The target is RuvC from Verrucomicrobiota, a crossover junction endodeoxyribonuclease of the family that resolves Holliday junctions. Its site consists of an exposed β-strand flanked by helices and loops, and the binder is an 85-residue miniprotein.

Target sequence: MSKSSRKMWARHLAGQSTGPKSADPRARLSKTPYEGRILGIDPSLRGSGFAILECRGRSHKVLHSETLKLKPKVSSIECLGRIHQSVAHLVDLWKPRHVSCEETIYVQNFKTAQIMGSARGAALSAAALREVPVFEYAPLRVKQAVVGFGRASKEQVASTLAQMLSLPEVLPFDQSDALGLALCHALTWQPD

Starting binder sequence: MSKLEKALEKAKKIFDKNPKDKVNLKLYAKMDEEGKLKSLIMEVSDDEDEEDGGEDDIEINVTFISKEQLKLGKKSIEEIIKESE

Here is the predicted structure of the unmutated complex.
């Protein structure tokens, strides 16, 4: 056996010892509640949703929710510019700590995938220029974080968000989706 | 009184009558061929009514769930209007 293999084994066995753990028992507590504002983005070429969630301790407050709809007469290039501008203005005004966006997943239709990627790129480039870190969540993770299981319907997610955040009514789906991404980030992210 | 101030006052009256409602402020913008704002219409409602197949190019819907959001959101809407001009 090589010398490095024996040293690795010795360290492994020592790490399994029940010797003293951290002297501060709080060093093992897993989570601190998220602090700050999160911009949730549900990008779409012609129907993007946005939400600002403010997190203080265990309190979560919706500060803003918005849908951007762009009619077919608006060219694809202009749509990208409008999406970029919307994110830029929201970041500049609300000063989010992080952006939460839906993770890219497989889409069978190639044209749909290109359009989704373009809209997403326009949105996220506005955050990147402002040096706001961007995090991505798959739909399954959002559903699990919000409802507690991954097979939740869109209606269940929207209803649960309204209940958890004390909203008087369910938000439009594009806005609910953006808010779900923000809340998912608040509930799951930990600093490294 | 500006169009925005009138729209926000109407939204406030809706909340005064029904604090448990949501209120939609919709901005409908029509752009000319050079991309400049040709017209801007603001609509306030507590319903998600069907949208006519209108001639507007851009619709921005800001949804308010409380009167406090009206105060916080005014500046965001002012920026949206300024950018469209």
């Amino acid at each position: 056996m090589s010398k490095s293999s024996r040293k690795m084994w010795a360290r492994h066995l020592a790490g399994q010892s029940t010797g003293p753990k951290s002297a501060d028992p709080r060093a093992r507590l897993s989570k601190t509640p998220y602090e700050g504002r999160i911009l949730g983005i549900d990008p779409s070429l012609r129907g993007s949703g946005f939400a600002i969630l403010e997190c203080r301790g265990r309190s979560h407050k919706v500060l803003h929710s918005e849908t951007l709809k762009l009619k077919p007469k608006v060219s694809s290039i202009e749509c990208l510019g409008r999406i970029h501008q919307s994110v830029a203005h929201l970041v500049d005004l609300w000063k989010p700590r992080h952006v939460s966006c839906e993770e890219t997943i497989y889409v069978q239709n190639f044209k749909t995938a290109q359009i989704m990627g373009s809209a997403r790129g326009a949105a996220l480039s506005a955050a990147a220029l402002r040096e706001v870190p961007v995090f991505e969540y798959a739909p399954l993770r959002v559903k699990q974080a919000v409802v507690g299981f991954g097979r939740a319907s869109k209606e269940q997610v929207a209803s649960t968000l309204a209940q958890m955040l004390s909203l008087p009514e369910v938000l439009p789906f594009d806005q609910s989706d953006a808010l779900g991404l923000a809340l998912c980030h608040a509930l799951t992210w930990q600093p490294d | 009184m500006s169009k925005l101030e009138k729209a926000l006052e109407k939204a406030k009256k809706i909340f005064d009558k029904n604090p448990k409602d949501k209120v939609n402020l919709k901005l409908y913008a029509k752009m000319d061929e050079e991309g400049k704002l040709k017209s801007l219409i603001m609509e306030v409602s507590d319903d998600e009514d069907e949208e006519d197949g209108g001639e507007d190019d851009i619709e921005i819907n800001v949804t308010f769930i409380s009167k406090e959001q009206l105060k916080l959101g005014k500046k965001s809407i002012e920026e949206i209007i300024k950018e469209s001009e």

All structures and outcomes here come from computational prediction, and none from an assay. In the starting design, the binder's third strand pairs with the target backbone from S65 to K71, while its second helix lies against the target's H89, L93 and W94.

## Candidate 1: T63H/Q69I

Binder T63 pairs with target S65, touches L171 and hydrogen-bonds to Q175, while binder Q69 contacts target V62 and L63. T63H/Q69I is predicted to weaken binding greatly relative to the start. The complex cannot be modelled reliably, perhaps because histidine crowds the strand or isoleucine forfeits a hydrogen bond to the target backbone.

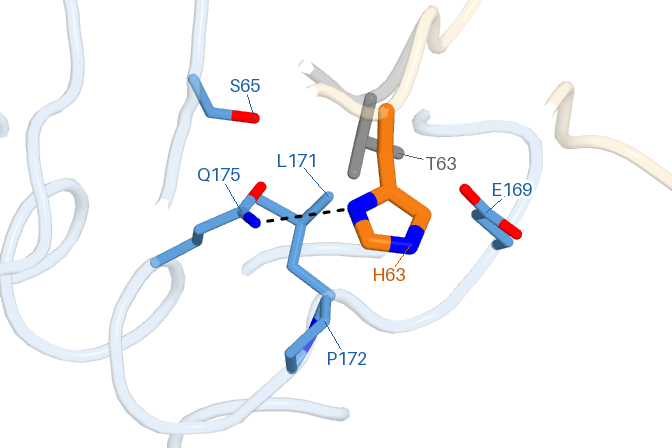
T63H is shown with the old side chain in gray, the new in orange, and target S65, E169, L171, P172 and Q175 in blue. Only one of the repeated predictions is pictured each time, with dashes for its possible hydrogen bonds; the text counts only contacts that most of the models share.

## Candidate 2: V62G/Q69S

Binder V62 rests against target H64, and binder Q69 reaches the backbone of target V62. V62G/Q69S is computed to be a large regression from the start. No dependable binding geometry emerges. Glycine may loosen the strand, and serine may be too short to replace glutamine.

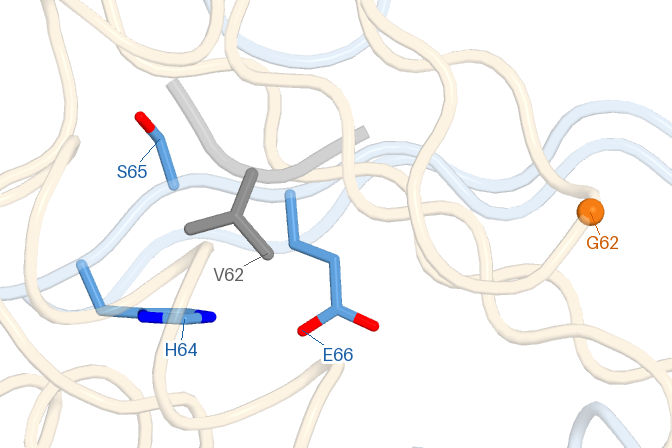
V62G is overlaid on the earlier pose beside target H64, S65 and E66.

## Candidate 3: K22G/K30R

Binder K22 touches target E169 and bonds to the V170 backbone, while binder K30 sits near the like-charged target K73. The K22G/K30R variant is predicted to show far weaker binding than the start. Its placement is uncertain, but glycine would remove the loop's side-chain contacts, and arginine would preserve the repulsion.

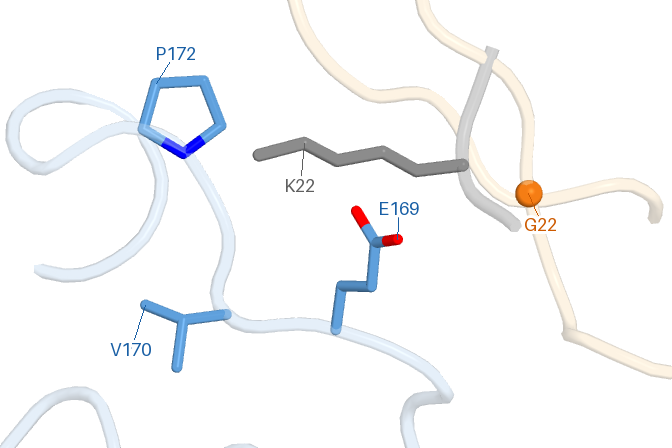
K22G is overlaid on the earlier pose beside target E169, V170 and P172.

## Candidate 4: K20L/K30H

Binder K20 grazes target P168 and E169, and K30, on the binder's first strand, lies near target K73. Introducing K20L/K30H sharply lowers predicted affinity. No trustworthy pose results, and the sparse original contacts do not explain so large a loss.

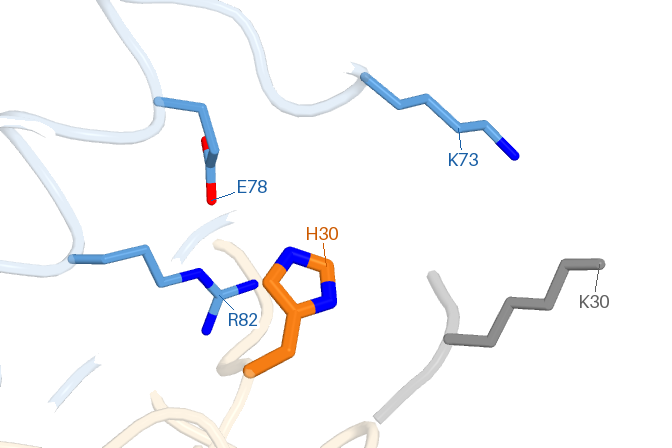
K30H is overlaid on the earlier pose beside target K73, E78 and R82.

## Candidate 5: I60N/I65F

Binder I60 lies against target E66 and L68, and binder I65 against target P168. With I60N/I65F, the binder is expected to bind much less tightly. The new contacts cannot be assigned. Asparagine may suit the nonpolar L68 poorly, or phenylalanine may be too bulky beside P168.

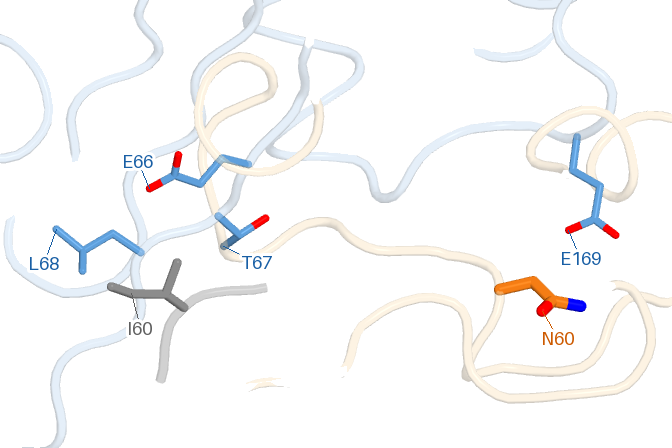
I60N is overlaid on the earlier pose beside target E66, T67, L68 and E169.

## Candidate 6: T63Y/L72M

Binder T63 sits by target S65, L171 and Q175, and binder L72 meets target W94. T63Y/L72M greatly weakens predicted binding, so the start remains the best design so far. The pose is again unresolved. Both ring-bearing replacements of T63 fare badly, suggesting limited room, although neither is tested alone.

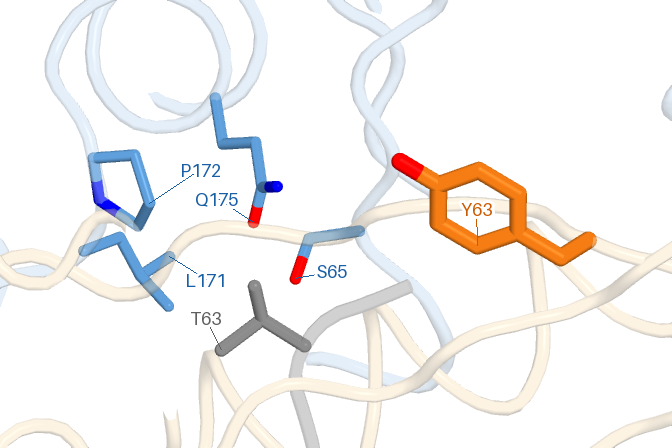
T63Y is overlaid on the earlier pose beside target S65, L171, P172 and Q175.

## Candidate 7: K22Q/N61T

Binder K22 contacts target E169 and V170, while the backbone of binder N61 bonds to target T67 and Q175. K22Q/N61T is a predicted improvement on the start, and both mutations are carried forward.

Q22 lies against target P168 and E169 and bonds to the E169 backbone. T61 keeps the T67 pairing but loses the Q175 bond. Elsewhere, binder K30 is no longer close to target K73, and binder T63 loses a bond to target S65. Glutamine may fit the target loop better, and β-branched threonine may steady the strand, but their contributions cannot be separated.

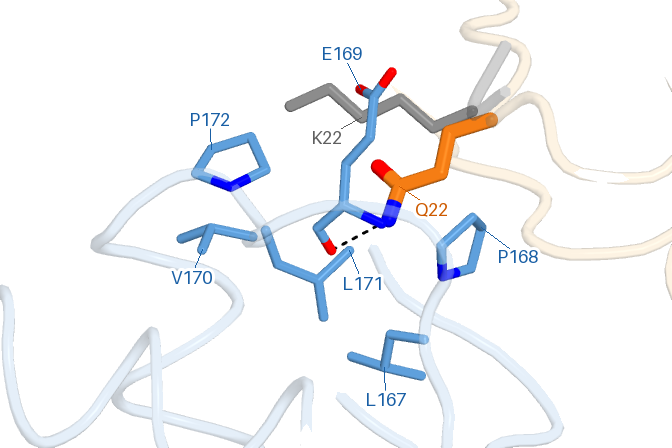
K22Q is shown with target L167, P168, E169, V170, L171 and P172.

## Candidate 8: D21K/M31Q

Binder D21, in a loop, only brushes target P168, as M31 on the first strand does target R82. The D21K/M31Q variant is predicted to show stronger binding than the best design so far, and it takes that place.

K21 makes light contact with target P168 and E169, and Q31 with target V74, E78 and R82. The binder gains backbone hydrogen bonds from Q22 to target E169 and from T63 to target S65. A positive charge plausibly suits the acidic E169, while glutamine may suit its charged neighbours better than methionine.

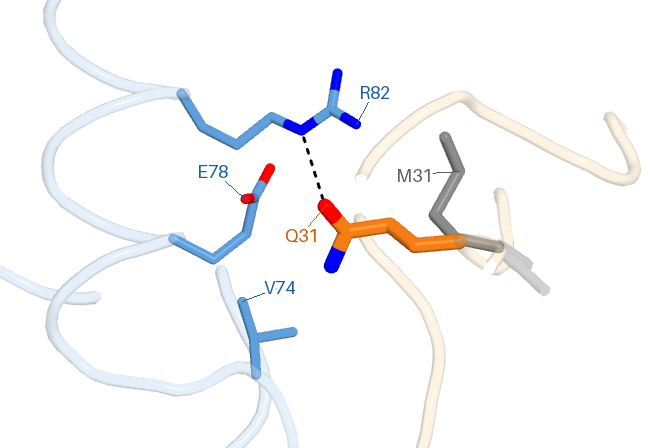
M31Q is shown with target V74, E78 and R82.

## Candidate 9: K20F/E59W

Binder K20 skims target P168 and E169, while binder E59 pairs with and lies against target K69. Introducing K20F/E59W lowers predicted affinity, and the pair is dropped.

F20 brushes only P168. W59 keeps the K69 contacts and adds target K71, while binder G54 gains a bond to K71 and binder D57 a salt bridge to target K73. The added contacts do not explain the decline, which may reflect lost charge complementarity near E169 and K69.

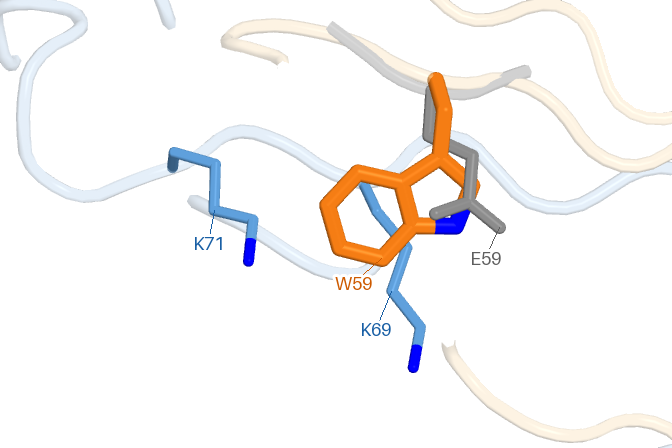
E59W is shown with target K69 and K71.

## Candidate 10: S84L

S84, near the end of the binder's second helix, has no persistent target contact. With S84L, the binder is expected to bind more tightly, and this becomes the best design so far.

L84 lightly touches target R82, and the backbone of binder E83 gains a hydrogen bond to that arginine. With so little direct contact, the benefit may come from leucine's stronger helix preference, which could hold E83 in position.

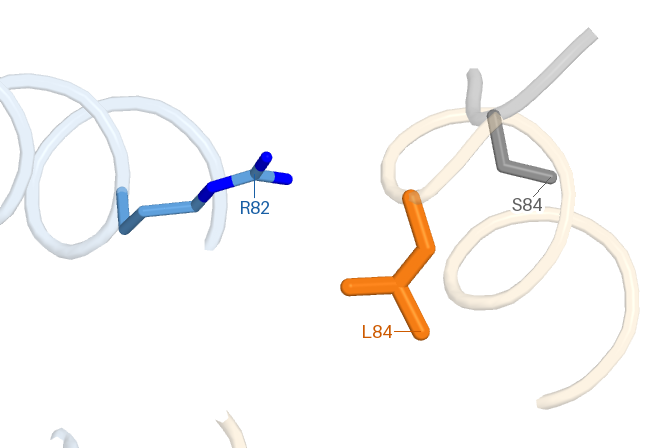
S84L is shown with target R82.

## Candidate 11: V62I/E78K

Binder V62 touches target H64, whereas binder E78, on the second helix, makes no lasting contact. V62I/E78K has essentially no effect on predicted binding and is not retained. I62 keeps H64 and also reaches target E66, while K78 remains unengaged. Position 62 apparently accommodates a slightly larger branched side chain.

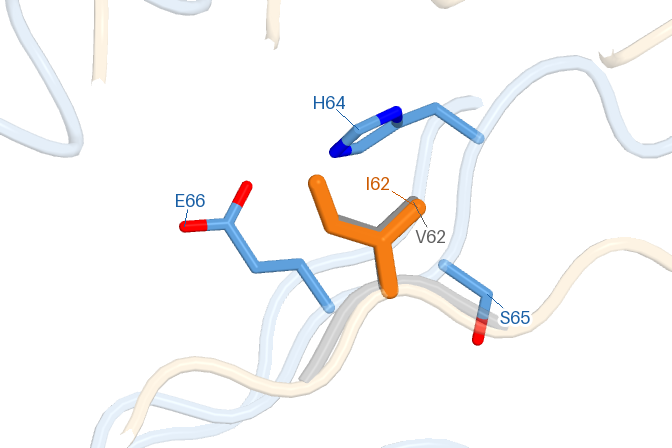
V62I is shown with target H64, S65 and E66.

## Candidate 12: I60V

Binder I60 contacts target E66 and L68. I60V is computed to bring little change from the best design so far, so isoleucine stays. V60 keeps E66 but loses L68, while binder E83 gains contact with target Q85 and H89. A smaller nonpolar, strand-favouring residue seems sufficient here.

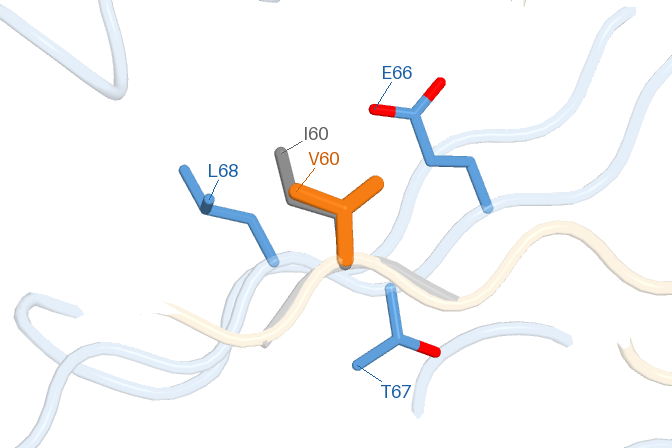
I60V is shown with target E66, T67 and L68.

## Candidate 13: I58W/L84D

Binder I58 nestles against target L70 and R82, and binder L84 grazes the same arginine. The I58W/L84D variant is predicted to show weaker binding than the best design so far and is set aside.

W58 retains both partners, but D84 has no stable contact, and binder S76 and E79 lose their contacts with target H89. Aspartate, a poor helix former, may unsettle the second helix, although the bulk of tryptophan could also contribute.

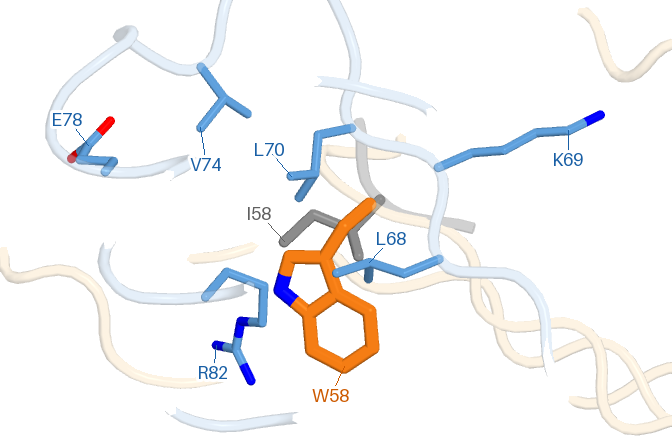
I58W is shown with target L68, K69, L70, V74, E78 and R82.

## Candidate 14: E83W

Binder E83 bonds through its backbone to target R82. Introducing E83W leaves predicted affinity about the same, and it is not adopted. W83 preserves that bond, spreads over target R82, Q85, S86 and H89, and hydrogen-bonds to H89. Binder S76 loses its backbone bond to H89, which may offset the broader contact.

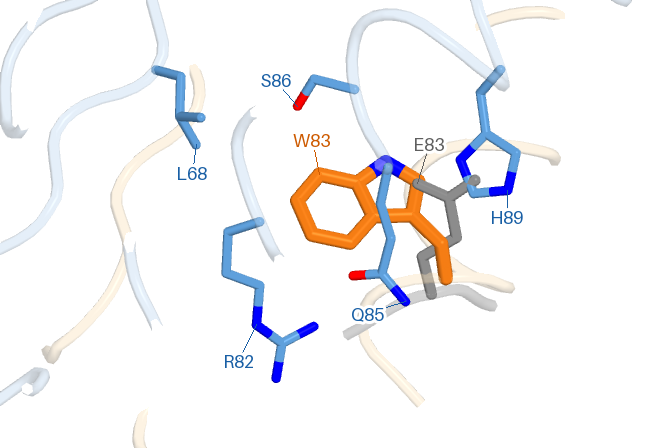
E83W is shown with target L68, R82, Q85, S86 and H89.

## Candidate 15: D56E/V62G

Binder D56 forms a salt bridge with target K71, and binder V62 touches target H64. With D56E/V62G, the binder is expected to bind far less tightly, and neither mutation is kept. As in the other candidate containing V62G, no reliable complex is obtained. This points to glycine destabilising the paired strand, though no variant isolates it.

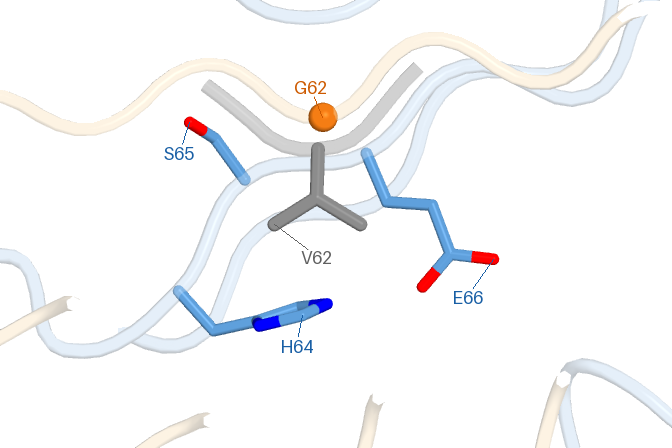
V62G is overlaid on the earlier pose beside target H64, S65 and E66.

## Candidate 16: E59H/I65V

Binder E59 pairs with and leans on target K69, and binder I65 touches target L167 and P168. E59H/I65V has no appreciable effect on predicted binding and is not carried forward.

H59 keeps the backbone pairing while its side chain shifts to target K71. V65 holds both loop contacts, and binder T63 loses a bond to target S65. Preserved pairing and nonpolar contact probably account for the tolerance.

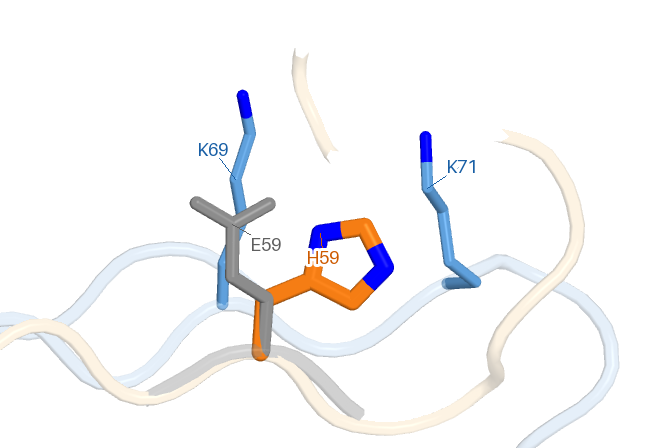
E59H is shown with target K69 and K71.

## The preferred design and its interface

The best design overall is candidate 10, which carries D21K/K22Q/M31Q/N61T/S84L and is predicted to bind far better than the start.

Its sequence: MSKLEKALEKAKKIFDKNPKKQVNLKLYAKQDEEGKLKSLIMEVSDDEDEEDGGEDDIEITVTFISKEQLKLGKKSIEEIIKELE

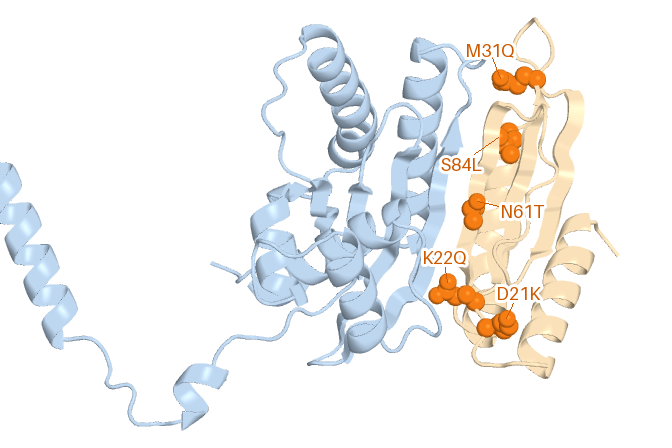
The final complex is shown with the target in pale blue, the binder in pale orange, and side chains that differ from the start as orange spheres.

The predictions favor a binder strand whose positions 57, 59, 61 and 63 pair with target K71, K69, T67 and S65. Between them, branched nonpolar side chains at 58, 60 and 62 cover target L70, L68 and H64, with either valine or isoleucine tolerated at 60 and 62. The favored strand has threonine at 61 and 63, and is flanked by D56, bridging to target K71, and an aliphatic residue at 65, against target L167 and P168.

On the second helix, binder Q69 bonds to the target backbone, L72 and K75 meet target W94 and L93, and S76 and E79 engage target H89. Leucine at 84 is the only mutation with an isolated predicted benefit. Lysine at 21 and glutamine at 22, near target E169, and glutamine at 31, which bonds to target E78 in the final model, each appear in a favored pair.

The predictions argue against glycine at 22 or 62, rings at 63, asparagine at 60, aspartate at 84, and replacing Q69 or K20, although each of these is seen only alongside another mutation. Added bulk offers no evident advantage, since no candidate with a new tryptophan improves predicted binding.